Designing a nanobody against a PilT domain protein

How does a binder grip a surface where oily side chains lie among charged and polar ones? That is the problem posed by this site on a PilT protein domain-containing protein from Gammaproteobacteria. Its helices and loops present leucine, isoleucine, valine and tryptophan alongside arginine, glutamate, serine and glutamine. Covering nonpolar groups is generally favorable, but a polar group that loses its water needs a new partner. All structures and binding outcomes here come from computational prediction, with none measured in the laboratory.

Target sequence: MYLLDTNVISELRKSGTNRLDQNVRRWAESVSAEHLYLSVITMAELEMGVLSLERRDPQQAMPLRIWLNQVVKTHFQGRILDITQNVASHYAQINVPNRVAVMDGLIAATAMANNLVVVTRNTADFPTVRAINPFEFE

Starting nanobody: QVQLVESGGGLVRTGGSLRLSCAASGSTVDAQLAKWYRQAPGLQREWIATIVMGVLKTYASSVEGRFTGSRENEETVYLYLNNLEPEDTAVYYCEVPDVRSGQTYWGQGTQVTVSS

Modelled complex:
């Protein structure tokens, strides 16, 4: 069971092109799609990215808005995990004695509360939980 | 207007293989979510595969391990049918949502017939 970080779900969007990282493709094909989860924090990051592009170039943003609303939200329906009281408890534990970045800490706490492995390009950002990097998948 | 065309069906012997294709015509369709269904004579339409973003794949237990979905490009997806059995005889359909409206489209289907 896996919790995808923003950089991984954004890479998967490239799947119809020759630009999708070959290792990420092999990893994605090796797992069952129903075992993949997102955090509401990741959804917020995706939404911020779409909103930012919409301000700069609405026409270029249209495919990305459609992807977020019609592909991501539809496929992950029921598997987008909220920040619950249990997640908040894990978040507090991660931040004592040493503080971590808020968004990464909330993603890590979500993974801990739900017994998930974080899937990210930047495993160093998640020192308190099990994390894997699909860009290095053999 | 979006039109879906399923193709690649035909008559094959038990154990044979086919490649079905689903091609959308129209500049606004992106096959980032594609579902495959089949309908055998006298039965209800059965979901058999879902392909998300071309790489995330889920199959019905009846076809898992024998069928493989893939995405060729923004407008075309494939379904590879391997180790076909007479029970796989059906009309096969793809369903692709219009990414602008969320409205789904179906083609006329492609007939697959597996002889014993």
């Amino acid at each position: 069971m896996y919790l995808l970080d923003t950089n991984v779900i954004s890479e998967l969007r490239k799947s119809g092109t020759n630009r999708l990282d070959q290792n990420v493709r092999r990893w994605a094909e090796s797992v069952s799609a129903e075992h993949l989860y997102l955090s509401v924090i990741t959804m917020a990051e995706l939404e911020m990215g779409v909103l930012s592009l919409e301000r700069r170039d609405p026409q270029q943003a249209m495919p990305l808005r459609i992807w977020l609303n019609q592909v991501v939200k539809t496929h992950f329906q029921g598997r987008i995990l909220d920040i619950t009281q249990n997640v908040a408890s894990h978040y507090a534990q991660i931040n004592v004695p040493n503080r971590v970045a808020v968004m990464d800490g909330l993603i890590a706490a979500t993974a801990m509360a739900n017994n998930l492995v974080v899937v990210t390009r930047n495993t160093a950002d998640f020192p308190t939980v099990r994390a894997i990097n699909p860009f290095e998948f053999e | 207007q979006v039109q879906l065309v399923e193709s690649g069906g035909g008559l094959v012997r038990t154990g044979g293989s086919l490649r079905l294709s689903c091609a959308a015509s129209g500049s606004t369709v992106d096959a980032q979510l594609a579902k495959w269904y089949r309908q055998a004579p006298g039965l209800q339409r059965e979901w058999i595969a879902t392909i998300v973003m071309g790489v995330l794949k889920t199959y019905a237990s009846s076809v898992e391990g024998r069928f493989t979905g893939s995405r060729e490009n923004e407008e075309t997806v494939y379904l590879y049918l391997n180790n076909l059995e007479p029970e796989d005889t059906a009309v096969y359909y793809c369903e692709v949502p219009d990414v602008r409206s969320g409205q789904t489209y179906w083609g006329q289907g492609t007939q697959v017939t597996v002889s014993s």

Residues are numbered sequentially along each chain, without an antibody numbering scheme. At the start, much of the contact comes from the binder's CDR2 loop. Its M53 nestles against target I9, L12 and W67 and makes a backbone hydrogen bond to target S15, with binder V52, V55 and L56 touching the surrounding surface. Q32 in CDR1, V99 in CDR3 and R71 in the framework also reach the target. Each variant makes one change to the best design so far, called the incumbent, and is compared with it.

1. What happens when V55E puts a negative charge into CDR2? Result: Computed binding goes down. The valine rests against target R25, A28 and E29, whereas the glutamate variant has no reliably predicted placement from which to read contacts. A carboxylate here would face both a positive and a negative neighbor, so its net effect is hard to infer. The starting design remains the incumbent.

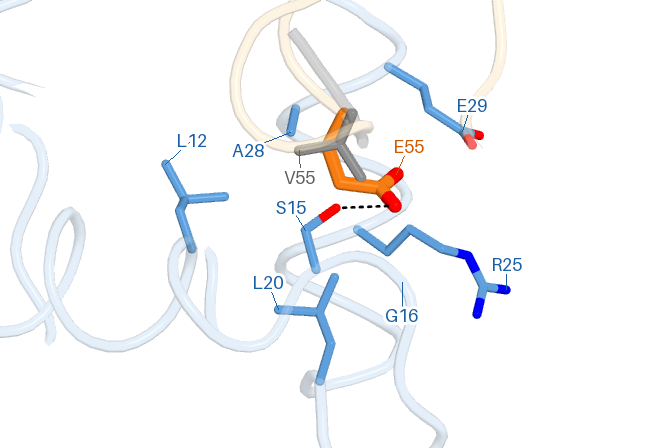
V55E is shown with the old side chain in gray, the new one in orange and target residues, including R25, A28 and E29, in blue. Only one of the repeated predictions is pictured each time, with dashes for its possible hydrogen bonds; the text goes by what most predictions agree on, which may be fewer bonds.

2. Does the extra methyl group of S101T matter in CDR3? Result: The change is predicted to be harmless, with no clear gain. Serine has no consistent contact with the target, and threonine only grazes target I66, which suggests a position at the margin of the interface. The incumbent keeps S101.

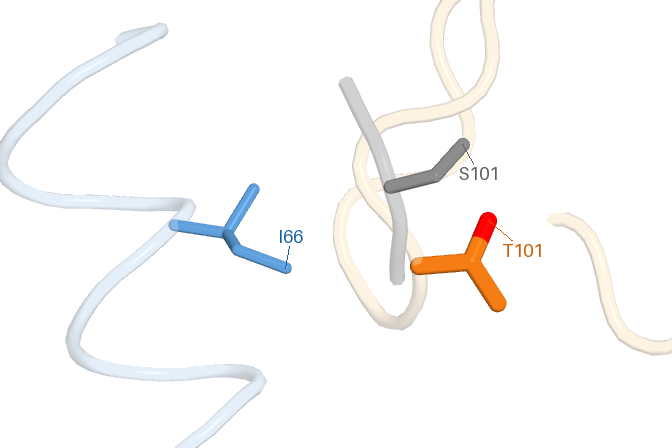
S101T appears near target I66, with the old binder laid onto the new pose.

3. How does CDR2 respond to L56D, which trades leucine for aspartate? Result: This variant is expected to be a weaker binder. The binder's leucine lies against target L36, a pairing of two hydrocarbon side chains. With aspartate, the model cannot place the binder with any certainty. A short, charged group is probably a poor partner for that nonpolar surface, and L56 stays.

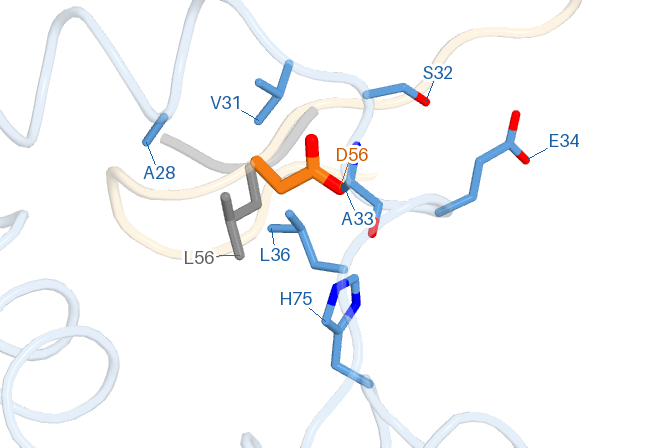
L56D is shown among target A33, E34, L36 and H75, with the variant laid onto the earlier design's pose.

4. What comes of G102P, a swap of flexible glycine for rigid proline in CDR3? Result: Computed binding is about the same. Glycine brushes target Q70, while the proline variant makes a backbone hydrogen bond to it. A new hydrogen bond may bring little net benefit when it merely replaces one with water. The change is not carried forward.

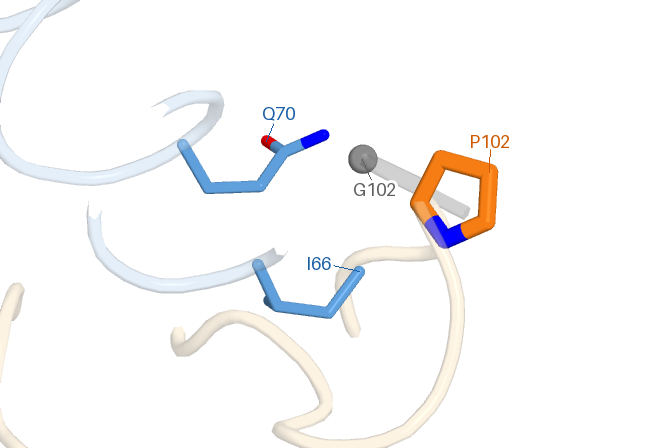
G102P is drawn with target I66 and Q70.

5. Does it matter which positive residue CDR3 carries, as in R100K? Result: Lysine is predicted to improve binding. Arginine makes only glancing contact with target I66, and lysine makes similarly faint contact with target M62 and P63. The charge is unchanged, and these slight contacts do not explain the gain. The variant with K100 becomes the incumbent.

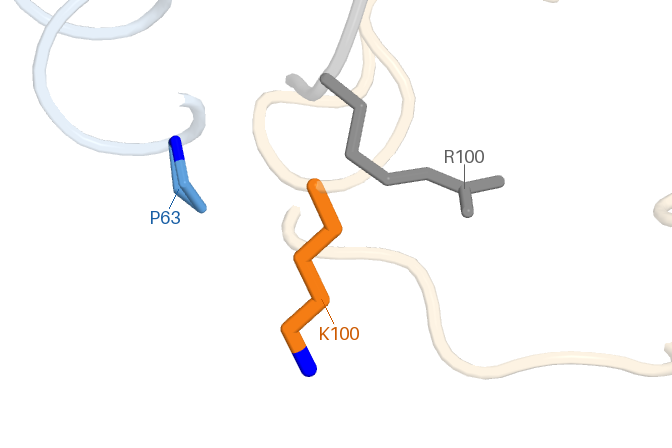
R100K appears beside target P63, with the old binder laid onto the new pose.

6. With K100 in place, what does V55E do? Result: Computed binding falls sharply. The incumbent's valine still lies against target R25, A28 and E29, and the glutamate variant again lacks a dependable bound arrangement. One reading is that this design relies on the valine's fit, though there are no new contacts to confirm that. The incumbent is unchanged.

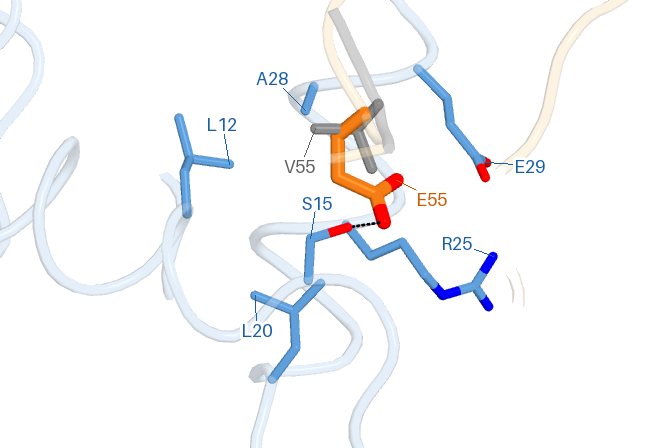
V55E is shown with target S15, R25, A28 and E29.

7. What follows when V52G removes a side chain from CDR2? Result: The change is predicted to impair binding severely. Valine leans on target H75, and with glycine the binder's position becomes uncertain. Losing the contact with the histidine ring could be responsible, as could extra flexibility right beside binder M53. This variant cannot separate the two effects, and V52 is retained.

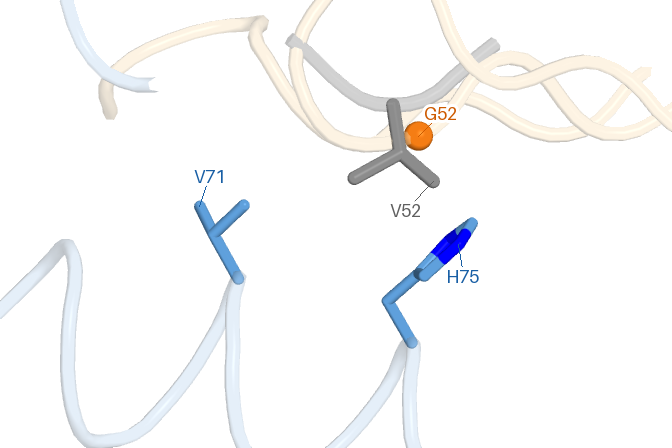
V52G is drawn next to target V71 and H75.

8. How does an aromatic ring fare in CDR1, introduced by Q32F? Result: The variant is expected to be a much weaker binder. In the incumbent, glutamine does two jobs, hydrogen bonding to the backbone of target R13 while resting on target W67 and V71. The phenylalanine variant yields no trustworthy complex. Its ring cannot replace an amide's hydrogen bond and may be too bulky for the space, so either could account for the loss. Q32 stays.

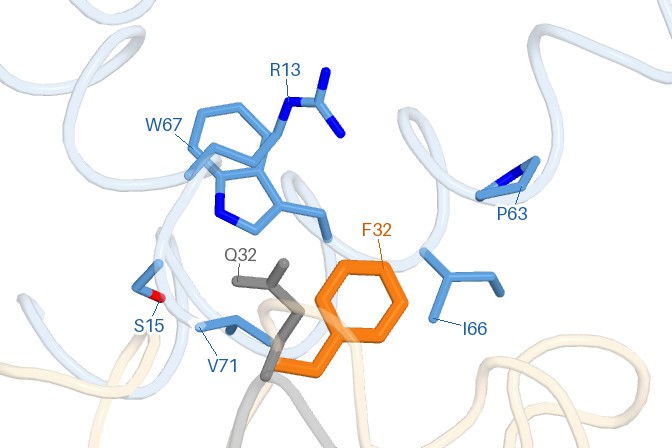
Q32F appears among target R13, S15, W67 and V71.

9. What is the effect of P97L, which replaces a CDR3 proline with leucine? Result: Computed binding goes up by a large margin. Proline scarcely reaches target Q70, whereas leucine settles against it. Although glutamine has a polar tip, its methylene groups offer a surface for nonpolar contact. The longer reach of leucine plausibly helps, and freeing the backbone from proline's ring may contribute too. The new incumbent carries L97 and K100.

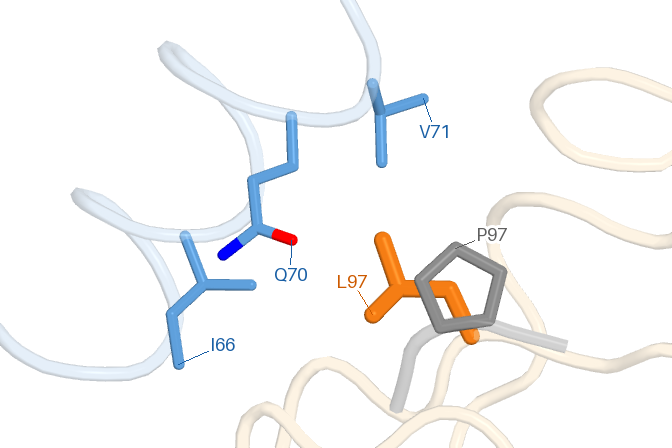
P97L is shown with target I66, Q70 and V71.

10. What does trimming a nearby CDR3 side chain with V99A do? Result: Predicted binding holds roughly level. Valine sits against target I66 and W67, while alanine only skims target P63 and I66. Elsewhere, binder K57 gains a salt bridge with target E29. That gain might offset the lost packing, or the valine may simply contribute little. The incumbent keeps V99.

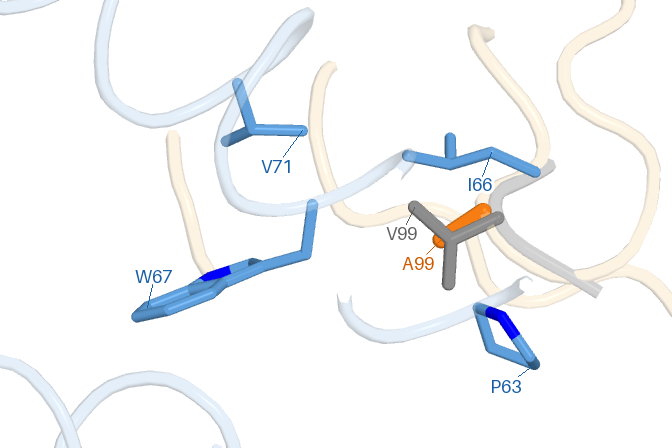
V99A is drawn with target P63, I66 and W67.

11. How does M53T, placing a short, branched, polar residue in CDR2, compare? Result: It is predicted to be harmful. Methionine spans target I9, L12 and W67, but threonine reaches only L12 of the three, although the backbone hydrogen bond to target S15 survives. Binder L56 also gains contact with target A28, and binder V55 loses contact with target E29. The likeliest cause is that threonine leaves the hydrophobic patch poorly filled. M53 remains.

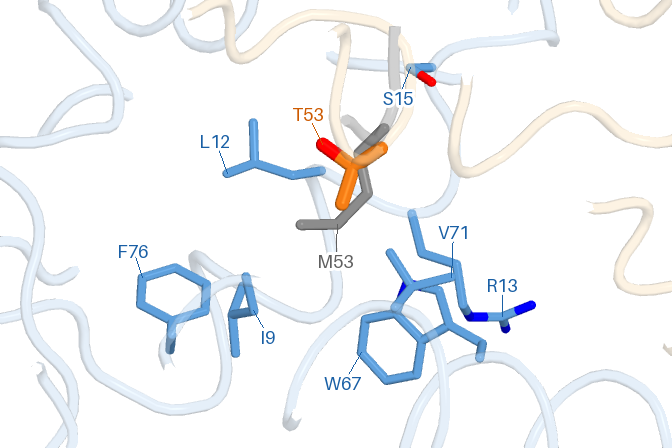
M53T appears with target I9, L12, S15 and W67.

12. What does V55E do in an incumbent that carries both L97 and K100? Result: This time it is predicted to be helpful. Glutamate preserves the valine's contacts with target R25, A28 and E29, and adds a salt bridge to R25 and a hydrogen bond to target S15. These apparently outweigh the nearby negative charge of E29. Only P97L distinguishes this variant from variant 6, so the outcome depends on a residue in another loop. Perhaps L97 steadies the complex enough for glutamate to engage its partners. E55 joins L97 and K100 in the incumbent.

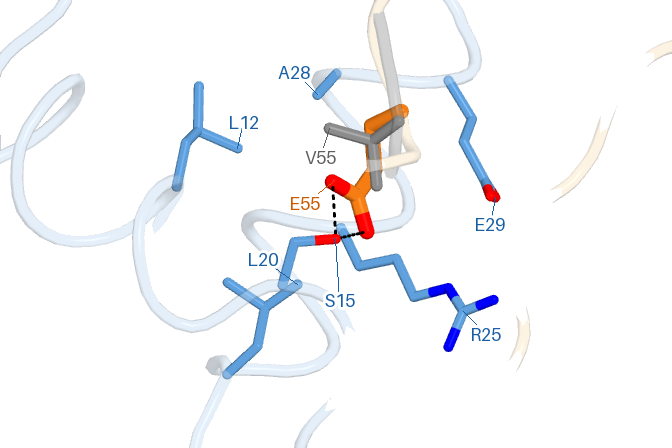
V55E is drawn among target S15, R25, A28 and E29.

13. What about a glutamate in CDR3, through G102E? Result: Computed binding drops. Glycine lightly touches target I66 and Q70, while glutamate lies against I66 and hydrogen bonds to Q70. The added contacts do not explain the decline. Possibly it costs too much to draw a charge out of water beside an isoleucine with no salt bridge in return. G102 is kept.

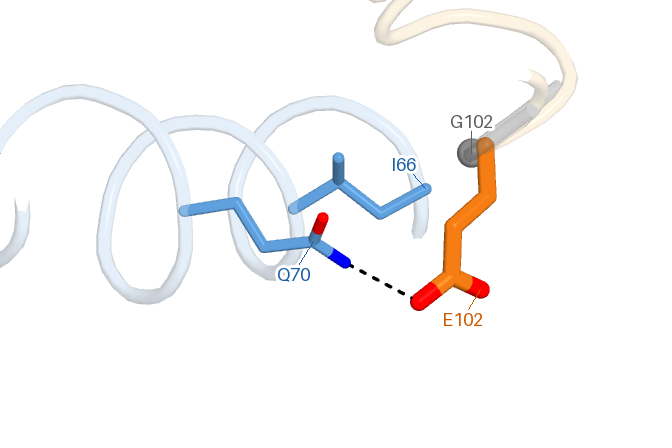
G102E is shown beside target I66 and Q70.

14. How does the larger side chain of L97F play out in CDR3? Result: The change is predicted to impair binding. Leucine contacts target Q70, and phenylalanine extends across target I66, Q70 and V71, so lost contact is not the explanation. The rigid ring may demand a less favorable loop arrangement. Leucine outperforms both proline and phenylalanine in the predictions, suggesting that shape matters more than size, and it stays.

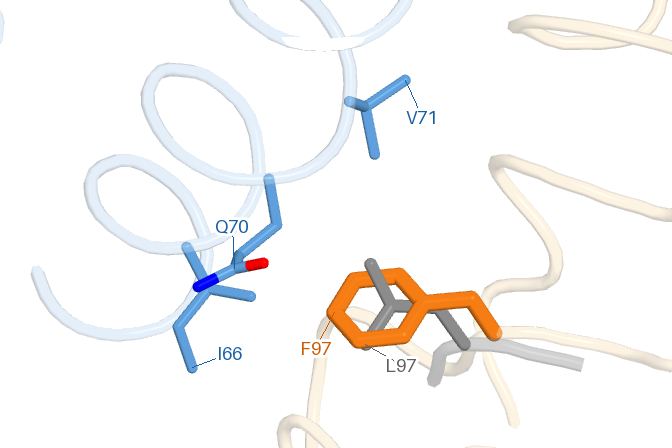
L97F appears with target I66, Q70 and V71.

15. What does the same exchange do in CDR2, as L56F? Result: A far weaker binder is expected. In the incumbent, leucine fits against target L36 and H75. Phenylalanine retains both and adds target L12 and A33, but binder E55 no longer rests on target E29. The ring may be pushing the loop out of its preferred fit. Together with L56D, this suggests a position suited to a nonpolar residue of moderate size. The incumbent stands.

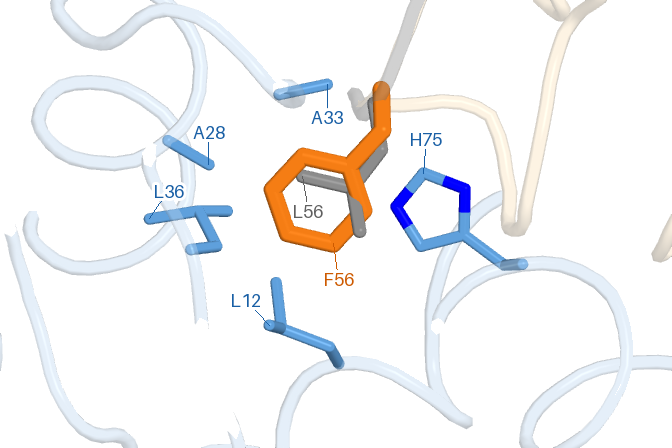
L56F is drawn among target L12, A33, L36 and H75.

The best design overall carries V55E, P97L and R100K. It is predicted to bind far better than the starting nanobody, and its interface is modelled with confidence.

Final nanobody: QVQLVESGGGLVRTGGSLRLSCAASGSTVDAQLAKWYRQAPGLQREWIATIVMGELKTYASSVEGRFTGSRENEETVYLYLNNLEPEDTAVYYCEVLDVKSGQTYWGQGTQVTVSS

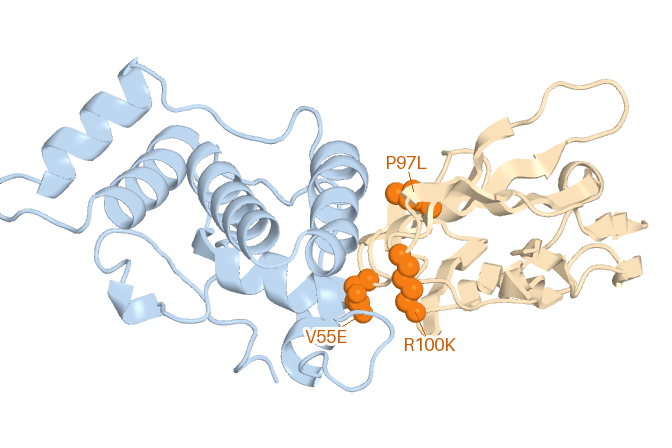
The whole final complex is shown with the target in pale blue, the binder in pale orange and the side chains changed by V55E, P97L and R100K as orange spheres.

What, then, does this target want from a binder? The predictions favor a closely fitted nonpolar core in CDR2: a long, flexible methionine at 53 against target I9, L12 and W67, valine at 52 against target H75, and leucine at 56 against target L36 and H75. In CDR3 they favor leucine at 97 against target Q70, and lysine over arginine at 100 for reasons the contacts leave open. Binder positions 99 and 101 tolerate the small changes tried.

Around that core, the predictions favor polar groups with specific partners. Binder Q32 hydrogen bonds to the backbone of target R13. Binder E55 pairs with target R25 and S15, but is favored only in the design that already has L97. In the final model, binder R71 and E74 also hydrogen bond to the target backbone at S15 and G16, respectively, and binder T58 meets target E34, though no variant tests these positions.

The predictions argue against shrinking binder residues 52 or 53, placing aspartate at 56 or glutamate at 102, and putting phenylalanine at 32, 56 or 97. On this surface they favor side chains of suitable shape and polarity over those that simply touch more of the target.